Scientist: What does the binder cover on this target, an anti-sigma factor antagonist from Bacteria?

Colleague: Mostly exposed helix surface, plus some neighboring loop. It is a mixed patch: greasy side chains, small residues such as glycine and alanine, and charged arginines and aspartates. The binder is a minibinder that lays two helices across it. Everything here, complexes and verdicts alike, is computed from models, not measured.

Scientist: These are the sequences we begin from.
Target: MLEINIKGNSDFSMCRPSGEIDAYTVDEFRDALSSLATVSKLLIDLSDVPFMDSAGLGALIGSIRKAGENNGQIVVSCERESLLGLLKTTGFDQIVTVTESVNDALDVLGESQDR
Starting binder: SRKQIINLIQELIEVIEFYMDIQEKGGKVPDTMKRILLQALEHLMKAVPDDEELRRLMEKVQELLRNDADDDVISEAMEELIEYLEEKLEEYQQ

The predicted pose of the binder on its target:
């Protein structure tokens, strides 16, 4: 089961999935990302995601491409080294900023957790 | 199910487009990205046993990836596959 925590507004939102993102759970992830498609600044925190396959990566790619069409800004944070390694070795960090902590991602977006 | 197949087609299209974006920027696609593409192909292959043309197009890309063919050759095969996938996606969504 995948649980997704979303908070924020149309200016800035944080999306924090918890659980594996694969073919069985990706619909929930894709739906959450679709609900955030028009947010100006989006932080996707993958730190509670132990595993992601091509379905999950595809959903991320789709949201990033859509954000580019809307002039939105997305930053991805991931504290888990195995998933961070996947993002780096696939070249994902060539198209979106990937940080190793939520605080670094907030700095990139010019935001803070307390507003 | 029809929803499952639509999602798998969308997944594969998104992964192929990412592969092409990396190639366009750097010219060399990482092996890890090729493995992700193989995974997406396998997901759809298992779900759609009855579409022989789709299977043929996907198996061509799989063979090229597994044999470490040149990125340009892989990209040509992927372009043919994507055109078919977009057509099928349109049919499923009607």
């Amino acid at each position: 089961m995948l649980e997704i925590n979303i908070k924020g507004n149309s200016d800035f939102s944080m999306c924090r999935p918890s659980g594996e993102i694969d073919a069985y759970t990706v619909d929930e992830f894709r739906d959450a990302l679709s609900s955030l498609a028009t947010v100006s600044k989006l932080l996707i925190d993958l730190s509670d995601v132990p595993f992601m396959d091509s379905a999950g990566l595809g959903a991320l790619i789709g949201s990033i491409r859509k954000a580019g069409e809307n002039n939105g800004q997305i930053v991805v944070s991931c504290e888990r080294e195995s998933l961070l390694g996947l993002l780096k070795t696939t070249g994902f960090d060539q198209i979106v900023t990937v940080t190793e902590s939520v605080n670094d991602a907030l700095d990139v977006l010019g935001e803070s957790q307390d507003r | 199910s029809r929803k499952q197949i639509i999602n798998l087609i969308q997944e594969l299209i998104e992964v192929i487009e990412f592969y092409m974006d990396i190639q366009e920027k750097g010219g060399k696609v990482p092996d890890t990205m090729k493995r992700i593409l193989l995974q997406a192909l396998e997901h759809l292959m298992k779900a759609v046993p009855d579409d022989e043309e789709l299977r043929r197009l996907m198996e061509k890309v799989q063979e090229l990836l597994r044999n470490d063919a040149d990125d340009d050759v892989i990209s040509e095969a992927m372009e043919e596959l994507i055109e078919y996938l977009e057509e099928k996606l349109e049919e499923y969504q009607q």

Scientist: Round one is Glu17Asp. In binder helix 1, Glu17 packs on target Arg65 and forms a salt bridge with it. What does the shorter acid do?

Colleague: Predicted binding is essentially unchanged, so the baseline stays. Asp17 keeps the salt bridge but loses the packing. Retaining the negative charge probably matters most here.

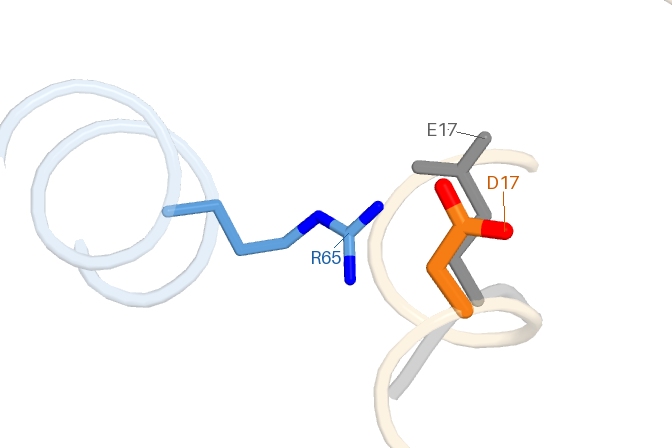
Close-up of Glu17Asp beside target Arg65, with the old side chain gray, the new one orange and the target blue. Each close-up shows one of several predicted models, with close polar atoms joined by dashes; the text follows the consensus of the predictions, so the two can differ.

Scientist: Next, Glu11Asp/Phe18Leu, both in helix 1. Glu11 hydrogen-bonds to target Ser54 and the backbone of Ala55, and packs on both. Phe18 packs on Ile61, Gly91, Phe92 and Ile95.

Colleague: The pair is computed to be strongly unfavorable, and the baseline stays. The model gives no reliable placement for the variant, so contacts can't explain the loss or divide it between the two mutations.

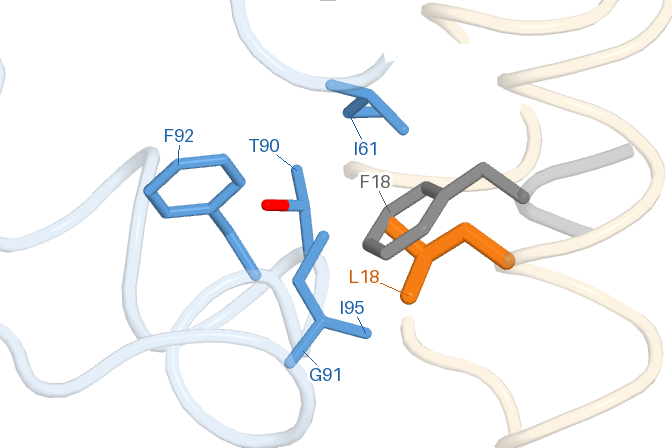
Close-up of Phe18Leu near target Ile61, Gly91, Phe92 and Ile95.

Scientist: This round is Phe18Leu/His43Tyr. Phe18 has the contacts just described; His43, in helix 2, hydrogen-bonds to target Ser54.

Colleague: It is predicted to improve binding, and both mutations enter the baseline. Leu18 keeps only Ile61, while Tyr43 packs on Ala23 and Asp53 and hydrogen-bonds to Asp53. Glu11 also swaps its Ser54 contacts for a salt bridge with Arg30. Tyrosine, both aromatic and polar, plausibly makes up for the smaller residue at 18, but the pair was not separated.

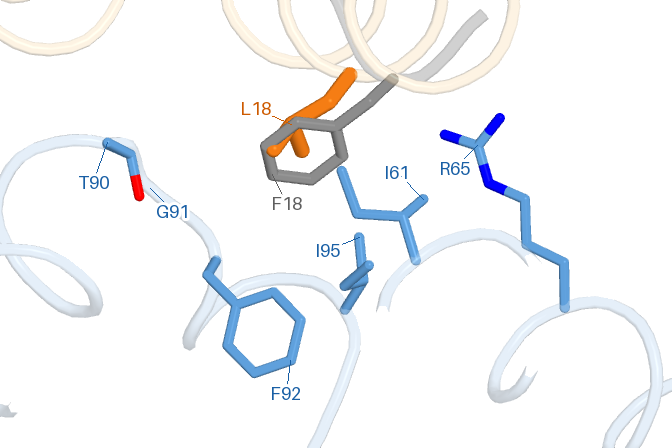
Close-up of Phe18Leu near target Ile61, Gly91, Phe92 and Ile95.

Scientist: Now Glu17Leu/Leu18Ile. Glu17 holds its salt bridge with Arg65, and Leu18 packs on Ile61.

Colleague: Predicted affinity is much lower, so neither is kept. Again there is no dependable pose to read. Leucine cannot pair with Arg65, which may contribute, but Leu18Ile came along too.

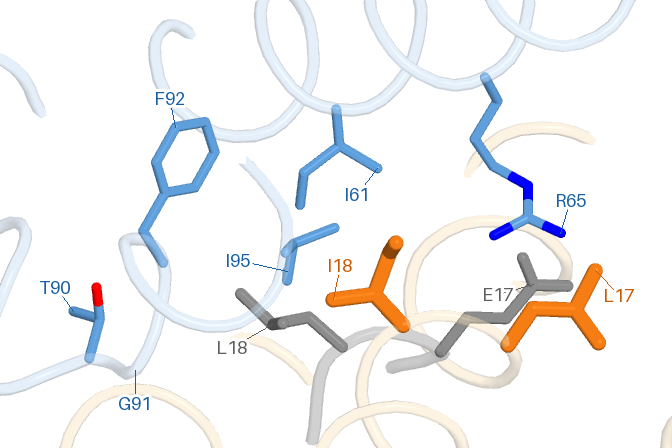
Close-up of Glu17Leu and Leu18Ile near target Ile61 and Arg65.

Scientist: Glu14Asn comes alone. Glu14, in helix 1, packs on target Gly58, Ile61 and Gly62 and forms a salt bridge with Arg65.

Colleague: That single mutation is computed to be highly favorable, and it joins the baseline. Asn14 gives up the salt bridge, but its side chain hydrogen-bonds to the backbone of Gly58 and still packs on Gly58 and Ile61. That bond may be worth more than another acid near Arg65, where Glu17 already sits.

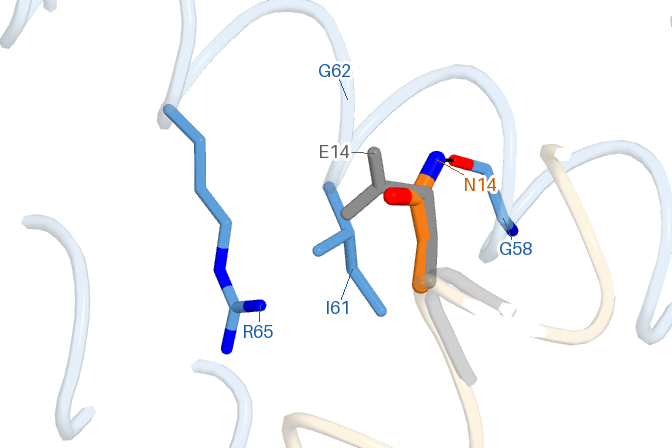
Close-up of Glu14Asn near target Gly58, Ile61, Gly62 and Arg65.

Scientist: Then Pro30Val/Gln39Tyr. Pro30, in the loop between the helices, packs on target Thr89. Gln39, in helix 2, packs on Asp53 and Ser54 and hydrogen-bonds to Ser54's side chain and backbone.

Colleague: The double mutant is predicted to bind far worse, and the baseline stands. The binder shifts, neither new residue holds a steady contact, and Asn14 loses its bond to Gly58. Losing glutamine's polar contacts with Ser54 is a likely factor, though the shift blurs the cause.

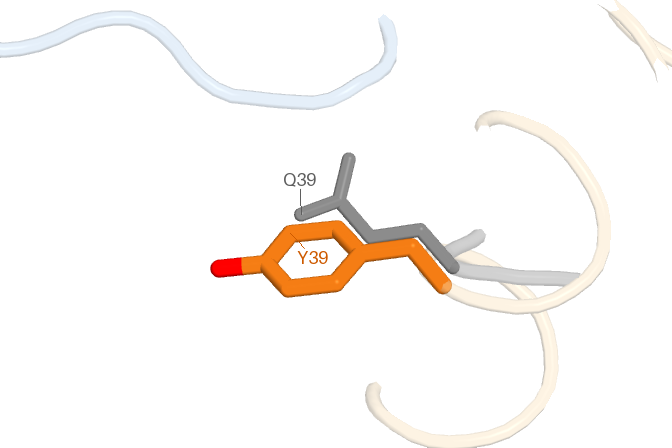
Close-up of Gln39Tyr, with the old binder laid onto the new pose and no target residue close enough to be drawn.

Scientist: What about Asn14Asp/Ala40Ser? Asn14 has the Gly58 bond, and Ala40, in helix 2, hydrogen-bonds to target Ser54 through its own backbone.

Colleague: Predicted binding is severely reduced, so the baseline is untouched. Asp14 turns to Arg65, forming a salt bridge and packing on Ile61 and Gly62, but its bond to Gly58 is gone. Ser40 has only a faint contact with Ser54. An extra charge pair apparently doesn't repay those losses.

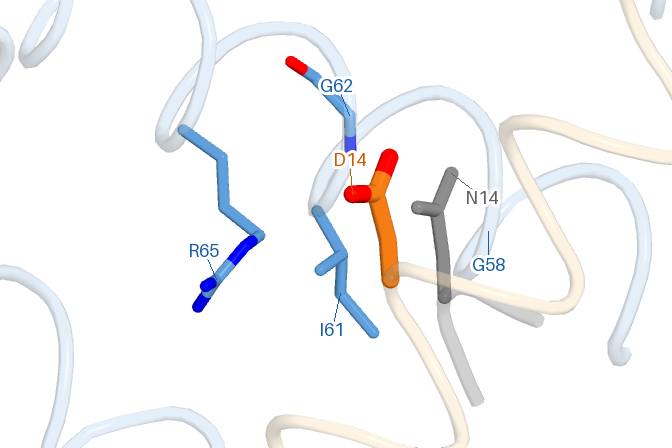
Close-up of Asn14Asp near target Gly58, Ile61, Gly62 and Arg65.

Scientist: Glu11Asn/Val15Ala is next, both in helix 1. Glu11 now pairs with Arg30 and packs on Ala55 and Gly58; Val15 only grazes Ser54, Gly58 and Ile61.

Colleague: It is computed to be very unfavorable and is dropped. The variant has no trustworthy pose. Asparagine lacks the charge to pair with Arg30, and alanine offers less greasy surface; either could matter.

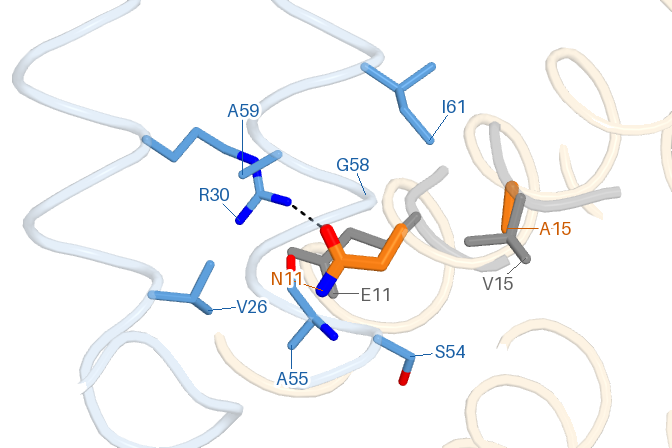
Close-up of Glu11Asn and Val15Ala near target Arg30, Ser54, Ala55, Gly58 and Ile61.

Scientist: Tyr43Met tests one position. Tyr43 packs on target Ala23, Asp53 and Ala55, and hydrogen-bonds to Asp53.

Colleague: By itself it is predicted to impair binding badly, so Tyr43 remains. Met43 makes only marginal contact with Ala23, Ser54 and Ala55, although Asn7 gains a hydrogen bond to Asp27. Methionine is greasy but has no hydroxyl to bond with Asp53, which probably hurts.

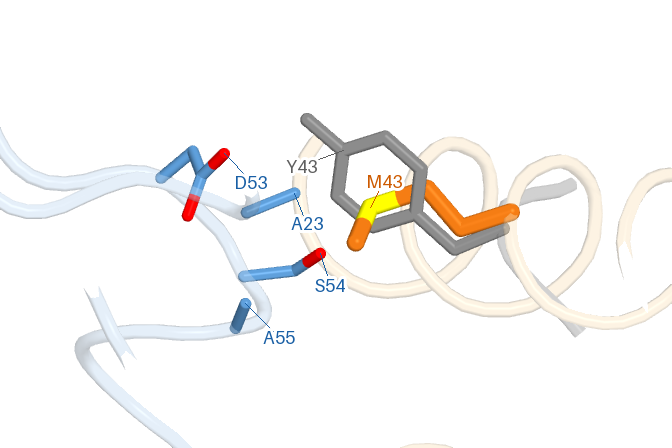
Close-up of Tyr43Met near target Ala23, Asp53, Ser54 and Ala55.

Scientist: Consider Glu11Gln/Glu17Asp. Glu11 pairs with Arg30 and packs on Ala55 and Gly58; Glu17 pairs with Arg65.

Colleague: Predicted affinity is lower, though the drop is not among the large ones, and the baseline holds. Gln11 keeps the packing but not the salt bridge, and Asp17 is barely in reach of Arg65. Weaker charge pairing with both arginines fits the result.

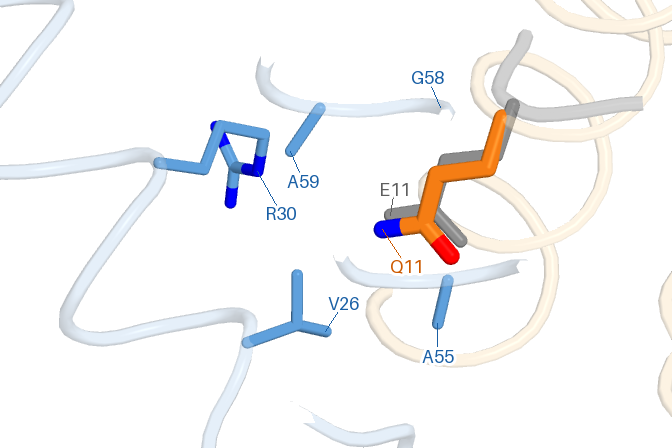
Close-up of Glu11Gln near target Arg30, Ala55 and Gly58.

Scientist: Asn7Phe/Glu11Leu makes helix 1 greasier. Asn7 packs on Arg30, and Glu11 has its salt bridge there.

Colleague: The pair is predicted to bind much worse and isn't carried forward. No pose is reliable enough to interpret. Neither new side chain can form a salt bridge with Arg30, which may be part of the problem.

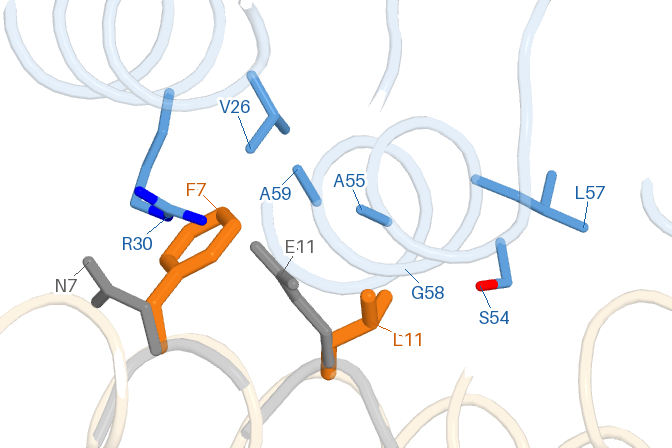
Close-up of Asn7Phe and Glu11Leu near target Arg30, Ala55 and Gly58, with the variant laid onto the earlier design's pose.

Scientist: Now Glu11Thr/Glu17Asp, against the same two arginine salt bridges and Glu11's packing on Ala55 and Gly58.

Colleague: It is computed to be strongly unfavorable; the baseline remains. Asp17 keeps its salt bridge with Arg65, but Thr11 merely skims Arg30, Ser54, Ala55 and Gly58. Asn7 gains a bond to Asp27 and Leu18 packs on Ile95, while Ala40 loses its backbone bond to Ser54. Threonine is probably too short, and it is uncharged.

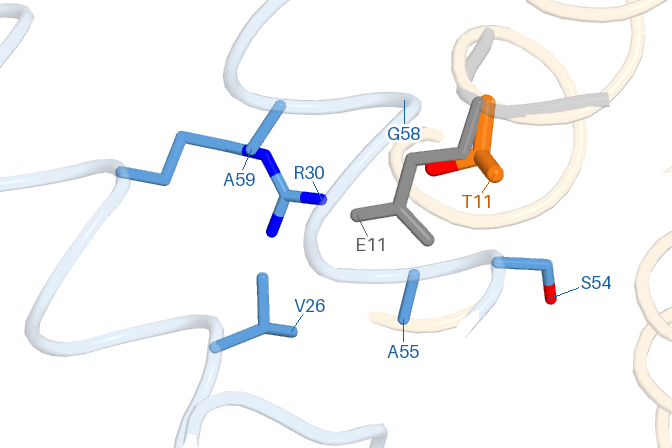
Close-up of Glu11Thr near target Arg30, Ser54, Ala55 and Gly58.

Scientist: Asn14Tyr/Glu17Asp puts an aromatic ring where Asn14 bonds to Gly58, and again shortens Glu17.

Colleague: Predicted binding is greatly reduced, so Asn14 and Glu17 stay. Tyr14 packs on Ile61, Gly62 and Arg65 but loses Gly58 altogether, and Asp17 packs on Arg65 without a salt bridge. The bulky ring may suit this glycine-lined spot poorly.

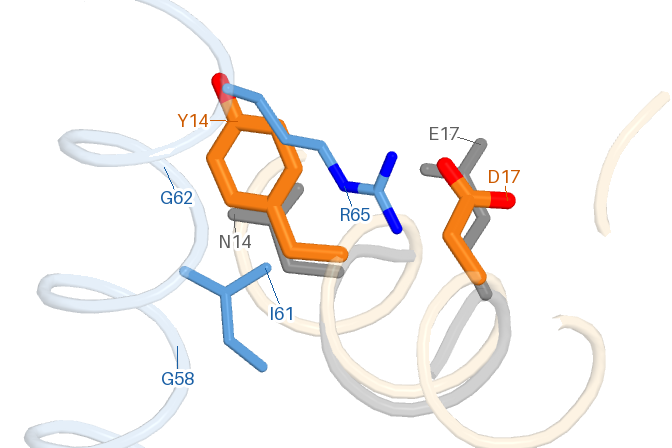
Close-up of Asn14Tyr and Glu17Asp near target Gly58, Ile61, Gly62 and Arg65.

Scientist: Asn14Arg/Ile36Ala touches both helices. Asn14 is as before; Ile36, in helix 2, packs on target Ser54, Leu57 and Leu86.

Colleague: Predicted affinity falls sharply, and neither mutation is adopted. The pose is too uncertain to assign blame. Arg14 would bring positive charge near Arg65, and Ala36 would offer less surface to the leucines.

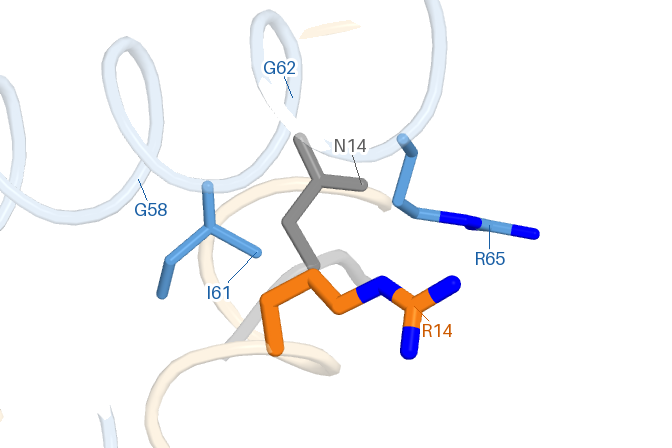
Close-up of Asn14Arg near target Gly58, Ile61, Gly62 and Arg65.

Scientist: Glu11Leu/Gln39Gly removes two polar side chains: the one pairing with Arg30 and the one hydrogen-bonding to Ser54.

Colleague: It is predicted to impair binding heavily, leaving the baseline alone. The model is again unsure of the pose. Both lost polar interactions are plausible causes, but they can't be separated.

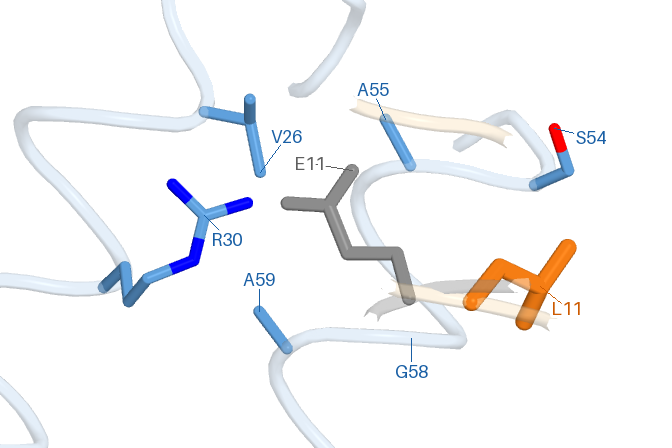
Close-up of Glu11Leu near target Arg30, Ser54, Ala55 and Gly58.

Scientist: Val15Leu/Ile36Phe enlarges two greasy residues. Val15 has only slight contacts; Ile36 packs on Ser54, Leu57 and Leu86.

Colleague: The combination is computed to be favorable, and both become part of the baseline. Leu15 packs on Ser54, Leu57 and Gly58, while Phe36 keeps Ile36's contacts and adds Asp53. More greasy surface against the leucines probably helps, with the credit shared.

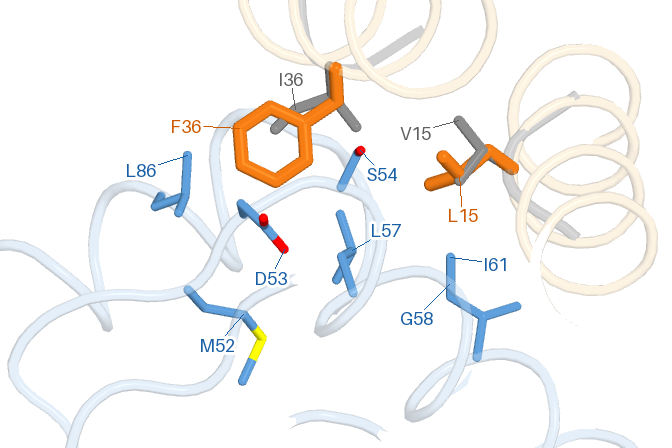
Close-up of Val15Leu and Ile36Phe near target Asp53, Ser54, Leu57, Gly58 and Leu86.

Scientist: And Asn7Asp/Pro30Ser? Asn7 packs on Arg30, and Pro30 packs on Thr89.

Colleague: It is predicted to bind better, so both are carried forward. Asp7 forms a salt bridge with Arg30, and Ser30's side chain hydrogen-bonds to the backbone of Thr89. There are costs: Asp7 sits close to the like-charged Asp27, and binder Lys3 now lies near Arg30. The new polar contacts seem to outweigh them.

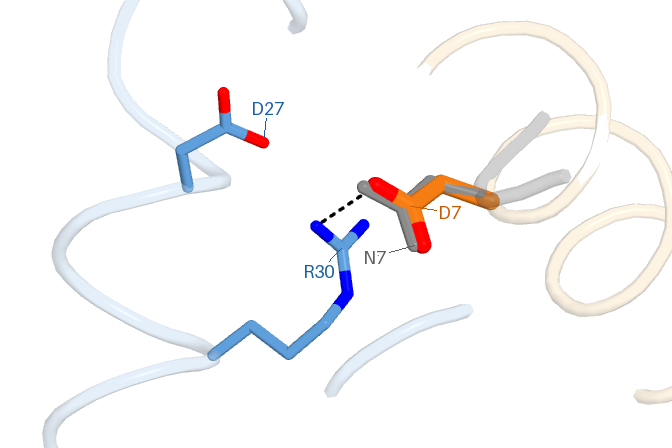
Close-up of Asn7Asp near target Asp27 and Arg30.

Scientist: Asn14Ser/Gln39Arg changes two hydrogen-bonding residues: Asn14 at the Gly58 backbone, Gln39 at Ser54.

Colleague: Predicted binding is much poorer, and the baseline stays. Ser14 still packs on Gly58 and Ile61 but loses the hydrogen bond; Arg39 hardly meets Ser54. Leu15, Ala40 and Tyr43 lose contacts too. Small size alone seems insufficient at 14, though Gln39Arg clouds that reading.

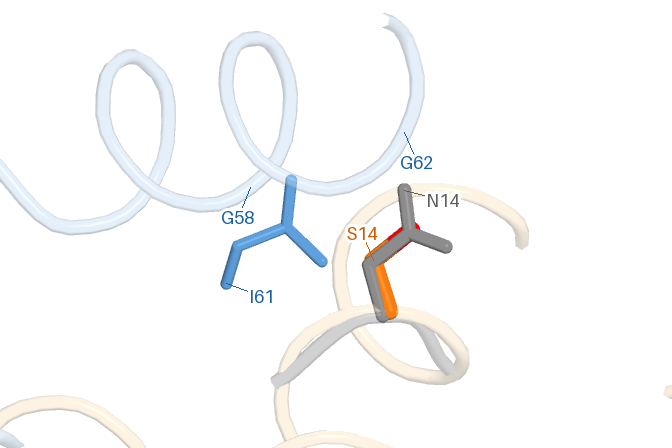
Close-up of Asn14Ser near target Gly58, Ile61 and Gly62.

Scientist: So which design ends up best?

Colleague: The one from the Asn7Asp/Pro30Ser round, predicted to bind far better than the start. It carries Asn7Asp, Glu14Asn, Val15Leu, Phe18Leu, Pro30Ser, Ile36Phe and His43Tyr.
Final binder: SRKQIIDLIQELINLIELYMDIQEKGGKVSDTMKRFLLQALEYLMKAVPDDEELRRLMEKVQELLRNDADDDVISEAMEELIEYLEEKLEEYQQ

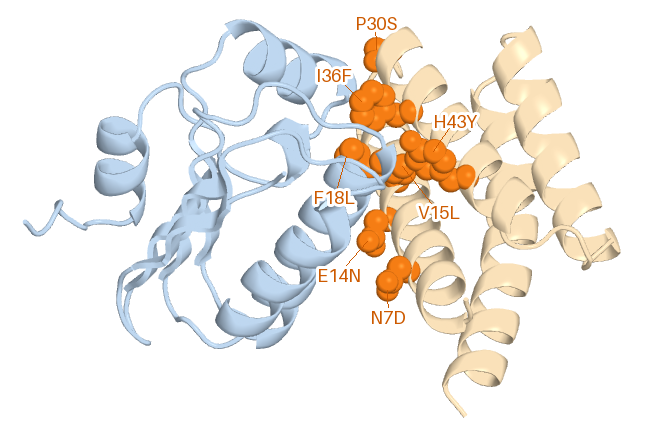
The whole final complex, with the target pale blue, the binder pale orange and the side chains that differ from the start as orange spheres.

Scientist: What does this target want from a binder?

Colleague: The clearest lessons come from mutations made alone. The predictions favor asparagine over glutamate at 14, bonded to the Gly58 backbone; aspartate, serine, tyrosine and arginine all fared badly there, though each with a partner mutation. They favor tyrosine over methionine at 43, beside Ala23 and Asp53.

Other lessons are less certain because mutations came in pairs. Near Arg30, keep glutamate at 11: every replacement tried went with a loss. Aspartate at 7 appears to add to that pairing. Near Arg65, keep an acid at 17; aspartate alone is about equal to glutamate. At 39, keep glutamine for Ser54, since tyrosine, glycine and arginine all came with large losses. Leucine at 15 and phenylalanine at 36 suit the greasy patch around Leu57 and Leu86, leucine is acceptable at 18, and serine at 30 can reach Thr89.

What to avoid is trading the polar contacts at 11, 14 or 39 for grease or bulk, or assuming that one more salt bridge always helps.